# Substitutions in a minibinder against an Austropuccinia psidii RNase H-like protein

The target was the reverse transcriptase/retrotransposon-derived protein RNase H-like domain-containing protein from Austropuccinia psidii MF-1.

Target sequence: MTEERVKAYEELEDSLTNAPFLLIPDSKVPFKLYIDACGEGLGAELHQTQIINDKSVEGPICFISRQIKPTEARYGESQVEFLCLVWSLEKLHYYLDGTVFDLITN

Starting minibinder sequence: QNRVSYKYPFIEPDESYSEKERILFIAEMNLENIKEAIKSGQEDPEELKKMAKSLKKFIELLKEELEEEEEEEQ

Co-folded model of the target and the binder:
């Protein structure tokens, strides 16, 4: 295993062990949906801001991602952003169906 | 960082639909929500009109892809 591959594994392992602590969803608290898309992939993070030990704490509920499909490569930047939004709504409908939430984009 | 309050309709799509059909349904609902926001004047109407135009183009692409898939299956 080359030095470059060892470094890449160590960076991946470090990222996984330092991942944010996931919150347990509270149905009484509005969700925040963060989306970010590029020409190679779609990503979304579902967050809430909860009161924990009398402090306001924002944290993630879950993360989703996927690669852009070949048929989607022809989409313009705005279309890829809408794809990411609608895809994330479809994947996260269990949480978001019938709710009012904040959508946050770059 | 852009922030928009969003209302997701409380209607779950029929699971017999394909993923792309479900995506199209959700995209069309988003377009209707944007049109209502423009009529109400609750947000920046020029930005909402740009979003609606771009979303309409996205919807057209999805419909074309669905039509192509149906023709290939025949």
């Amino acid at each position: 295993m080359t030095e470059e591959r060892v470094k890449a594994y160590e960076e991946l392992e470090d990222s996984l062990t330092n991942a944010p602590f996931l919150l347990i969803p509270d149905s009484k608290v509005p969700f925040k949906l963060y989306i970010d898309a590029c020409g190679e992939g779609l990503g979304a993070e579902l967050h809430q801001t909860q009161i924990i030990n009398d402090k306001s704490v924002e944290g993630p509920i879950c993360f989703i991602s996927r690669q852009i499909k070949p048929t989607e490569a022809r989409y313009g930047e705005s279309q890829v952003e809408f794809l990411c939004l609608v895809w994330s709504l479809e994947k996260l409908h269990y949480y978001l169906d019938g709710t009012v939430f904040d959508l946050i984009t770059n | 960082q852009n922030r928009v309050s969003y209302k997701y309709p409380f209607i779950e799509p029929d699971e017999s639909y394909s993923e792309k059909e479900r995506i199209l349904f959700i995209a069309e609902m988003n377009l209707e929500n944007i049109k209502e926001a423009i009529k109400s004047g609750q947000e920046d109407p020029e930005e909402l009109k740009k979003m609606a135009k771009s979303l309409k183009k996205f919807i057209e692409l999805l419909k074309e892809e669905l039509e192509e898939e149906e023709e290939e299956e025949q």

All structures and binding outcomes here were computed, and none was measured in an assay.

## 1. Glu19→Asn

With Glu19→Asn, predicted binding came out far weaker than for the reference, the best design so far (here the starting one). On the binder's first helix, Glu19 had formed a salt bridge with target Lys91, despite lying near target Glu90. The variant could not be placed reliably, but losing that charge pair may have mattered.

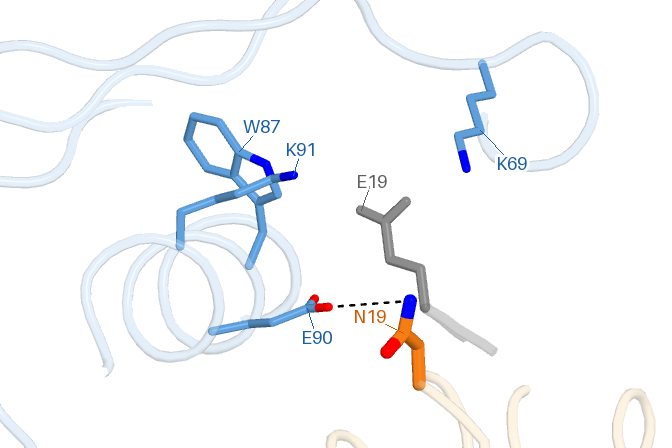
Glu19→Asn near Glu90 and Lys91, with the old side chain gray, the new one orange and target residues blue. These views use one predicted model apiece and draw its polar contacts as dashes; the description keeps to bonds found in a majority of the models.

## 2. Glu65→Phe

Glu65→Phe greatly weakened the predicted interaction. From the binder's second helix, Glu65 had made a salt bridge with target Arg74 and hydrogen-bonded to target Tyr75 while resting against it. Phenylalanine can supply neither polar bond, a likely reason no dependable complex emerged.

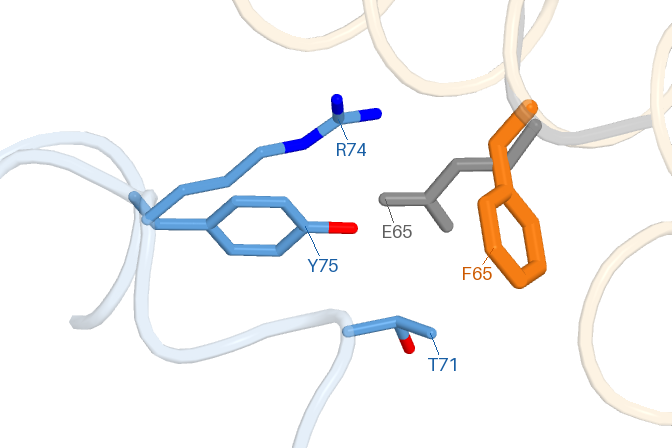
Glu65→Phe, laid onto the earlier pose, near target Arg74 and Tyr75.

## 3. Leu62→Asp

The Leu62→Asp variant was predicted to associate far less readily than the reference, and its position was uncertain. Binder Leu62 had only grazed target Tyr75, so contacts explain little. Aspartate, charged and a poor helix former, may have unsettled the second helix.

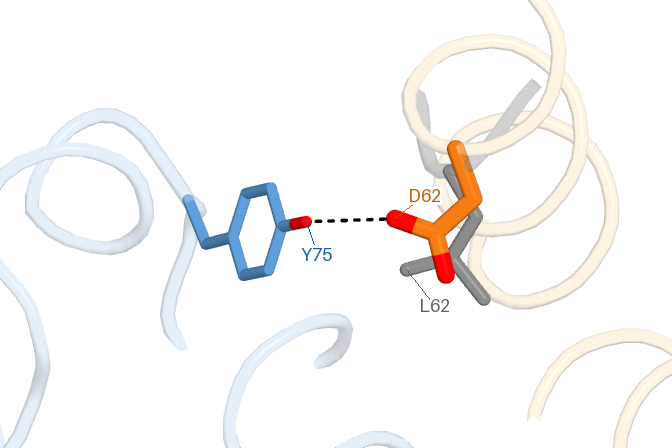
Leu62→Asp beside target Tyr75.

## 4. Glu19→Lys

Carrying Glu19→Lys, the binder formed a weaker predicted interaction, with no clear binding mode. Lysine might have paired with target Glu90, but it gave up the bridge to target Lys91. Charge alone does not explain why it fared less badly than asparagine.

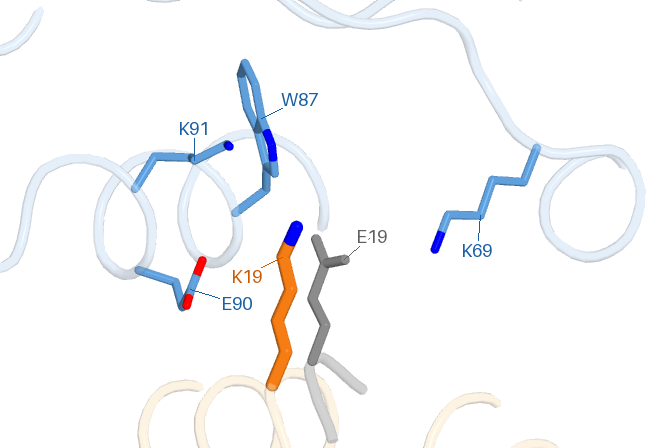
Glu19→Lys near target Glu90 and Lys91.

## 5. Phe10→Met + Leu61→Lys

Phe10→Met + Leu61→Lys reduced predicted affinity. Phe10, in the loop after the binder's strand, had lain against target Asp97, and binder Leu61 against target Tyr75. Losing a ring or adding a charge could each have hurt, but the complex was too uncertain to tell.

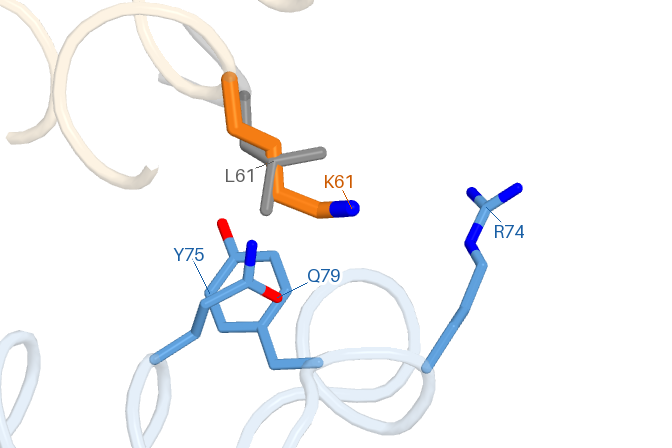
Leu61→Lys near target Arg74, Tyr75 and Gln79.

## 6. Asn30→Asp + Phe58→Tyr

With Asn30→Asp + Phe58→Tyr, modelled binding came out weaker, without a trustworthy placement. Binder Asn30 had brushed target Leu85 and Leu89, while binder Phe58 had nestled among target Tyr75, Gln79, Phe82, Leu83 and Val86. Both substitutions added polarity near greasy surface, so either could have been responsible.

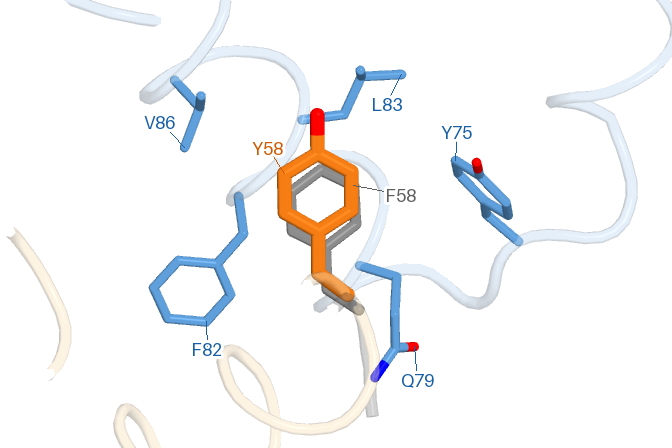
Phe58→Tyr among target Tyr75, Gln79, Phe82, Leu83 and Val86.

## 7. Phe58→Glu

Phe58→Glu sharply weakened the predicted interaction and left the binding geometry unresolved. It replaced the binder's ring with a carboxylate facing target Phe82, Leu83 and Val86. Burying a charge on such a hydrophobic patch is usually costly.

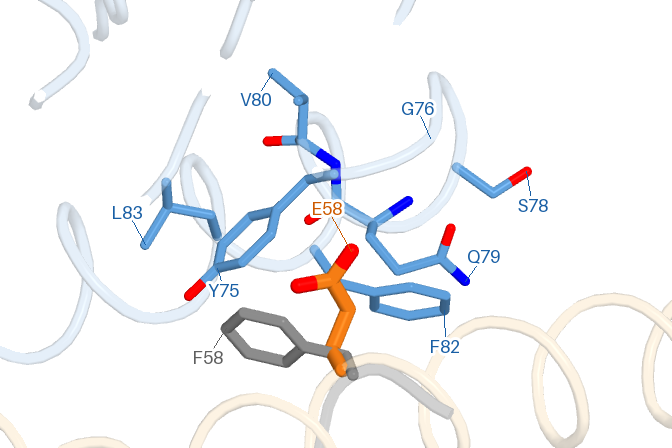
Phe58→Glu, laid onto the earlier pose, near target Tyr75, Phe82 and Leu83.

## 8. Glu19→Ser + Leu55→Met

The Glu19→Ser + Leu55→Met candidate was expected to associate less readily, and no convincing complex formed. Serine removed the charge that had paired with target Lys91, and methionine replaced a second-helix leucine touching target Phe82. Their effects could not be separated.

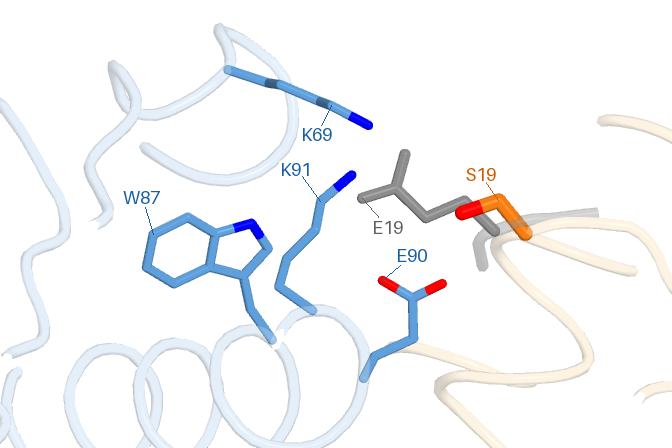
Glu19→Ser near target Glu90 and Lys91.

## 9. Phe58→Asn

Carrying Phe58→Asn, the binder formed a much weaker predicted interaction and could not be positioned with any certainty. Since a neutral amide also did poorly, glutamate's charge was probably not the whole problem. The patch around target Phe82 seemed to need hydrophobic bulk.

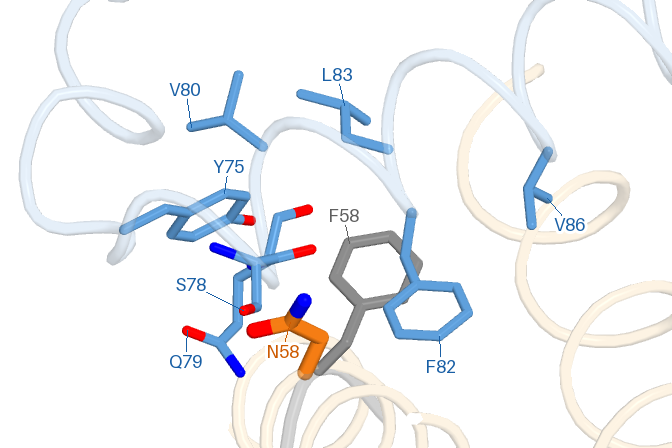
Phe58→Asn, laid onto the earlier pose, near target Tyr75, Phe82 and Leu83.

## 10. Val4→Trp

Val4→Trp was about neutral for predicted affinity and was not kept. This binder strand position retained its backbone hydrogen bond with target Leu103, and tryptophan added side-chain contact there. Meanwhile binder Arg3 lost its packing against target Asp102, perhaps offsetting the gain.

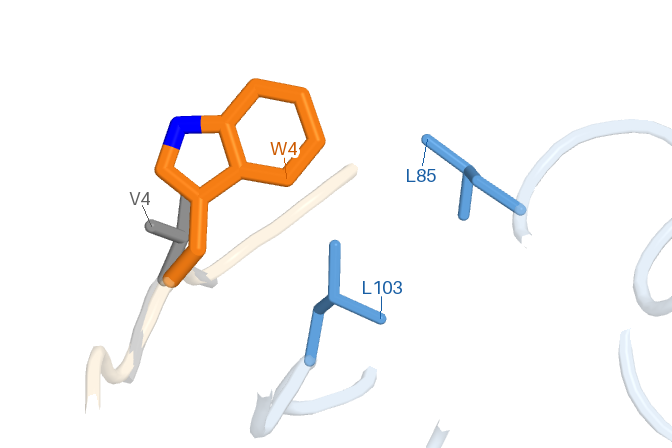
Val4→Trp near target Leu85 and Leu103.

## 11. Leu55→Ala

With Leu55→Ala, predicted binding came out far stronger, and this candidate became the reference. Alanine still touched target Phe82, which binder Ala27 and Asn30 now reached too, and binder Phe10 gained a backbone hydrogen bond to target Asp97. Binder Ser54 lost its packing with Phe82, as did Arg22 with target Glu90. The smaller side chain probably made room for Phe82 between the binder's helices.

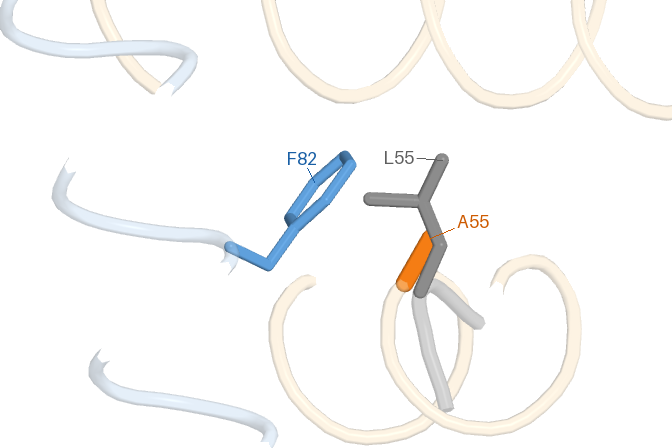
Leu55→Ala beside target Phe82.

## 12. Tyr8→Met

Tyr8→Met strengthened the predicted interaction and was carried forward. Binder Tyr8, though engaged in the starting design, held no steady contact in the current reference. Methionine lay against target Leu89, His93, Leu96 and Phe101, with backbone hydrogen bonds to target Gly98 and Thr99. Binder Phe10 reached Gly98, and Ile11 took over its bond to target Asp97. A flexible hydrophobic chain may have fitted this pocket more easily than a ring.

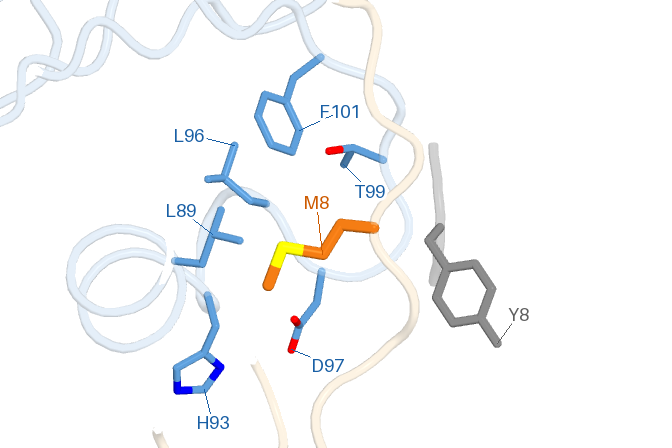
Tyr8→Met, with the old binder laid onto the new pose, near target Leu89, His93, Leu96 and Phe101.

## 13. Ser5→Thr + Phe10→Trp

The Ser5→Thr + Phe10→Trp candidate was predicted to associate about as readily as the reference, which stayed. On the binder's strand, threonine hydrogen-bonded to target Asp102, which serine had only skimmed. Tryptophan met target Asp97 and Gly98 just as phenylalanine had, so its larger ring found no new partner.

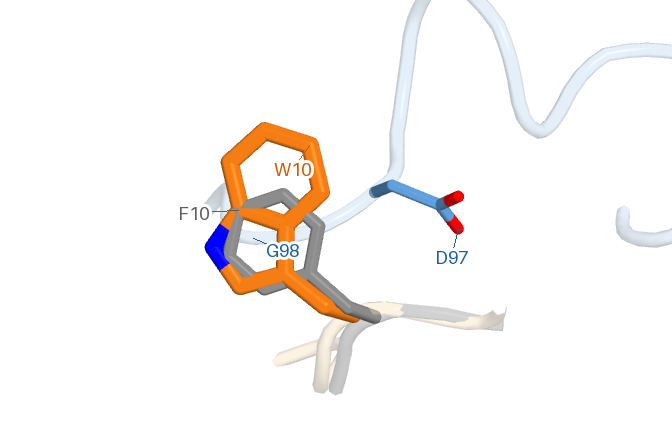
Phe10→Trp beside target Asp97 and Gly98.

## 14. Ser5→Val + Tyr6→Ile

Carrying Ser5→Val + Tyr6→Ile, the binder formed a stronger predicted interaction and became the reference. Valine made only glancing contact, like serine. Isoleucine kept tyrosine's backbone bond to target Phe101 and its packing with Phe101 and Leu103. Binder Asn2 gained a hydrogen bond to the backbone of target Asn106, while binder Asn30 left target Phe82. Both new residues are beta-branched and may have steadied the strand, though neither can be credited alone.

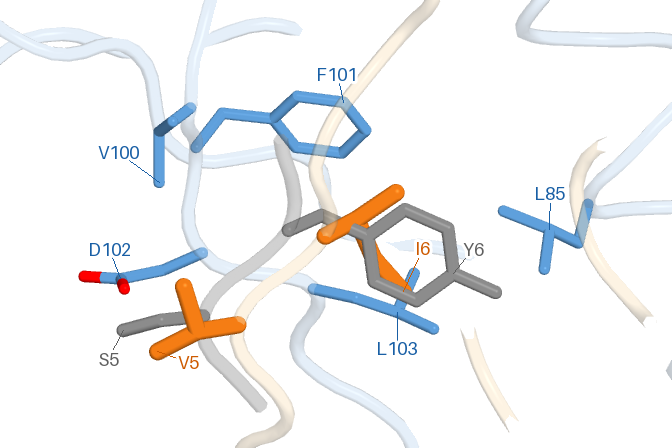
Ser5→Val + Tyr6→Ile near target Val100, Phe101, Asp102 and Leu103.

## 15. Lys7→Arg + Phe58→Met

Lys7→Arg + Phe58→Met lowered predicted affinity. Arginine preserved the binder strand's contact with target Val100. Methionine kept target Phe82 and Leu83 but traded Tyr75 for Gln79. Losing the aromatic contact was a plausible cause, although the pairing left that unproven.

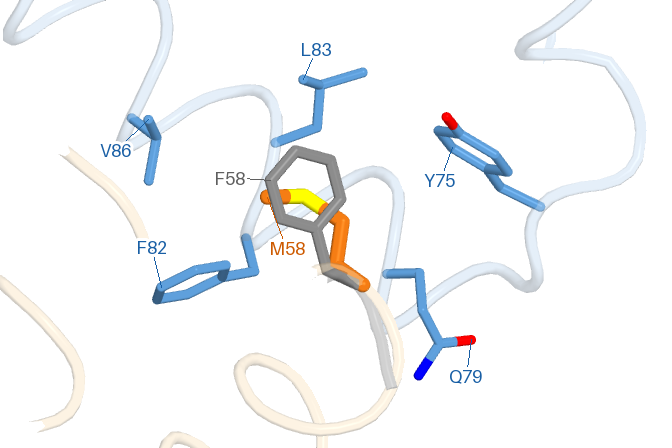
Phe58→Met among target Tyr75, Gln79, Phe82 and Leu83.

## 16. Leu61→Gln

With Leu61→Gln, computed binding came out weaker. Both binder residues leaned on target Tyr75, so the contacts alone do not explain the drop. A nonpolar side chain probably suited that ring better, consistent with the earlier candidate containing lysine here.

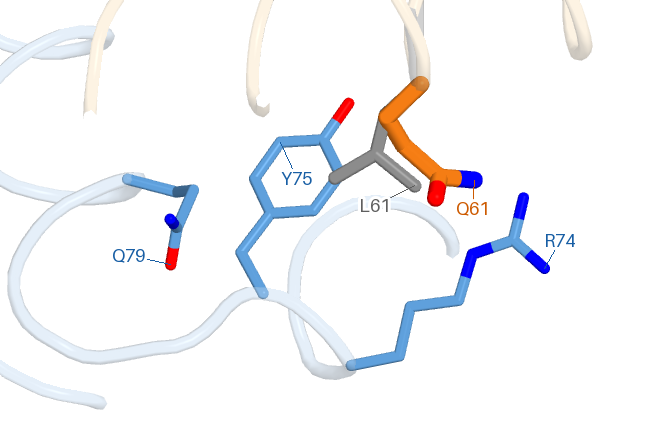
Leu61→Gln near target Arg74, Tyr75 and Gln79.

## 17. Leu62→Ile

Leu62→Ile left the predicted interaction essentially alone and was not adopted. Isoleucine remained at the fringe of target Tyr75, while binder Leu61 picked up contact with target Gln79. Unlike aspartate, it preserved the hydrophobic character this position seemed to need.

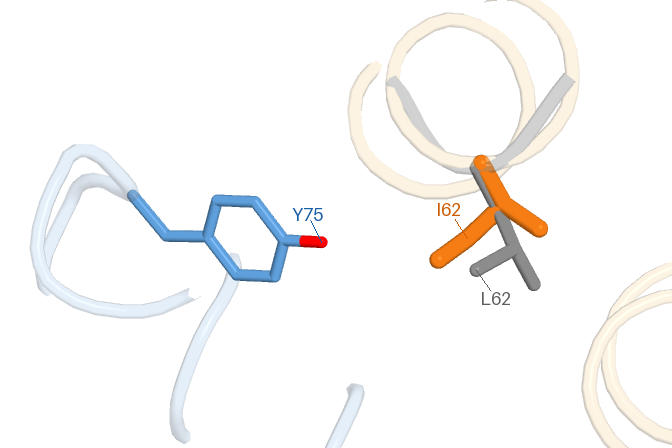
Leu62→Ile beside target Tyr75.

## 18. Glu65→His

The Glu65→His variant was predicted to associate less readily. The binder's histidine touched target Thr71, but the salt bridge to Arg74 and the contacts with Tyr75 disappeared. Together with the phenylalanine result, this suggested that the carboxylate mattered.

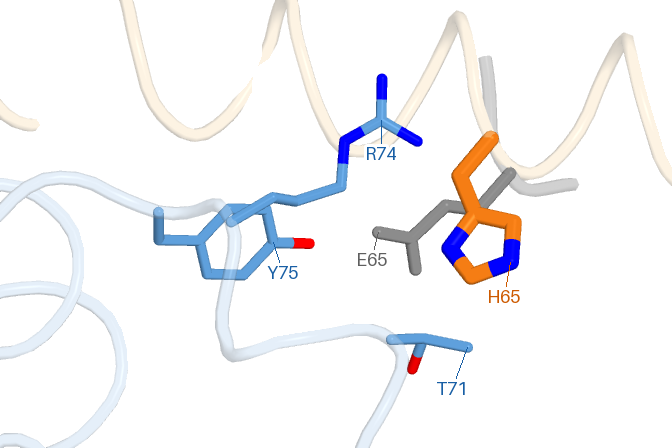
Glu65→His near target Thr71, Arg74 and Tyr75.

## 19. Arg22→Val

Carrying Arg22→Val, the binder formed a weaker predicted interaction. From the first helix, Arg22 had lain along target Glu90 and formed a salt bridge with it, whereas short, neutral valine hardly reached it. Binder Ile23 also lost target Trp87, and Asn30's renewed contact with target Phe82 apparently did not compensate.

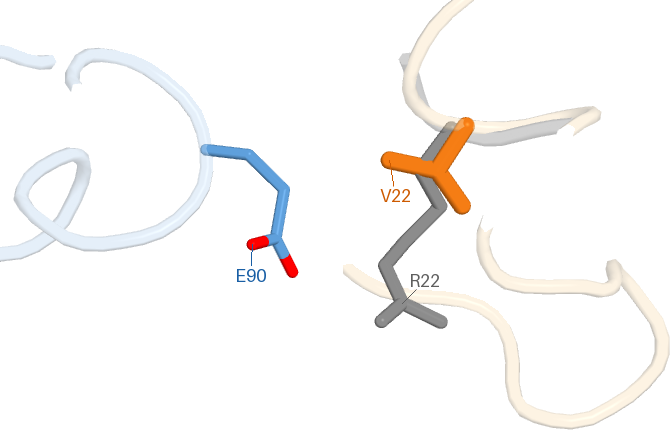
Arg22→Val beside target Glu90.

## The resulting design

The best design came from candidate 14 and combined Ser5→Val + Tyr6→Ile + Tyr8→Met + Leu55→Ala. It was predicted to bind far more strongly than the starting design, with a confidently modelled interface.

Final sequence: QNRVVIKMPFIEPDESYSEKERILFIAEMNLENIKEAIKSGQEDPEELKKMAKSAKKFIELLKEELEEEEEEEQ

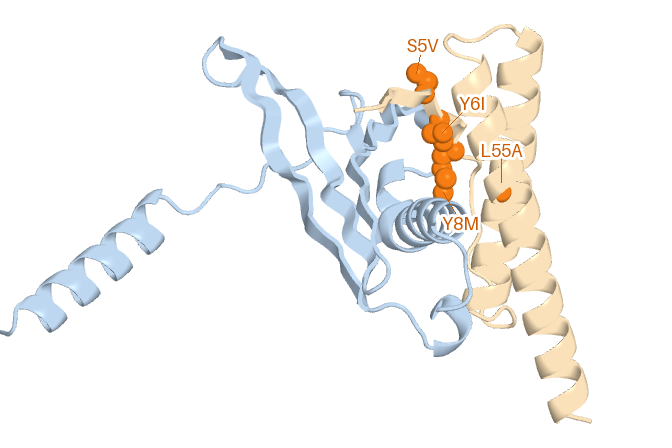
The final complex, with the target pale blue, the binder pale orange and side chains that differ from the start as orange spheres.

## What this target wants from a binder

The predictions favored a binder strand pairing through its backbone with the target stretch from Gly98 to Thr105. Methionine suited binder position 8, against target Leu89, Leu96 and Phe101, and valine with isoleucine suited positions 5 and 6. Extra aromatic bulk at 4 or 10 brought no evident gain.

Against the target's helical face, they favored nonpolar side chains of the right size: small alanine at binder position 55 beside target Phe82, phenylalanine at 58, leucine at 61, and leucine or isoleucine at 62. Binder Ile23 and Ile26 covered target Val86 but were never varied.

Around that patch, they favored binder Arg22 opposite target Glu90, and binder Glu65 opposite target Arg74 and Tyr75. Every candidate replacing binder Glu19 also fared worse, although its bridge to target Lys91 was absent from the final model. The changes the predictions argued against most were removing these charges and putting polar side chains at binder positions 58, 61 or 62.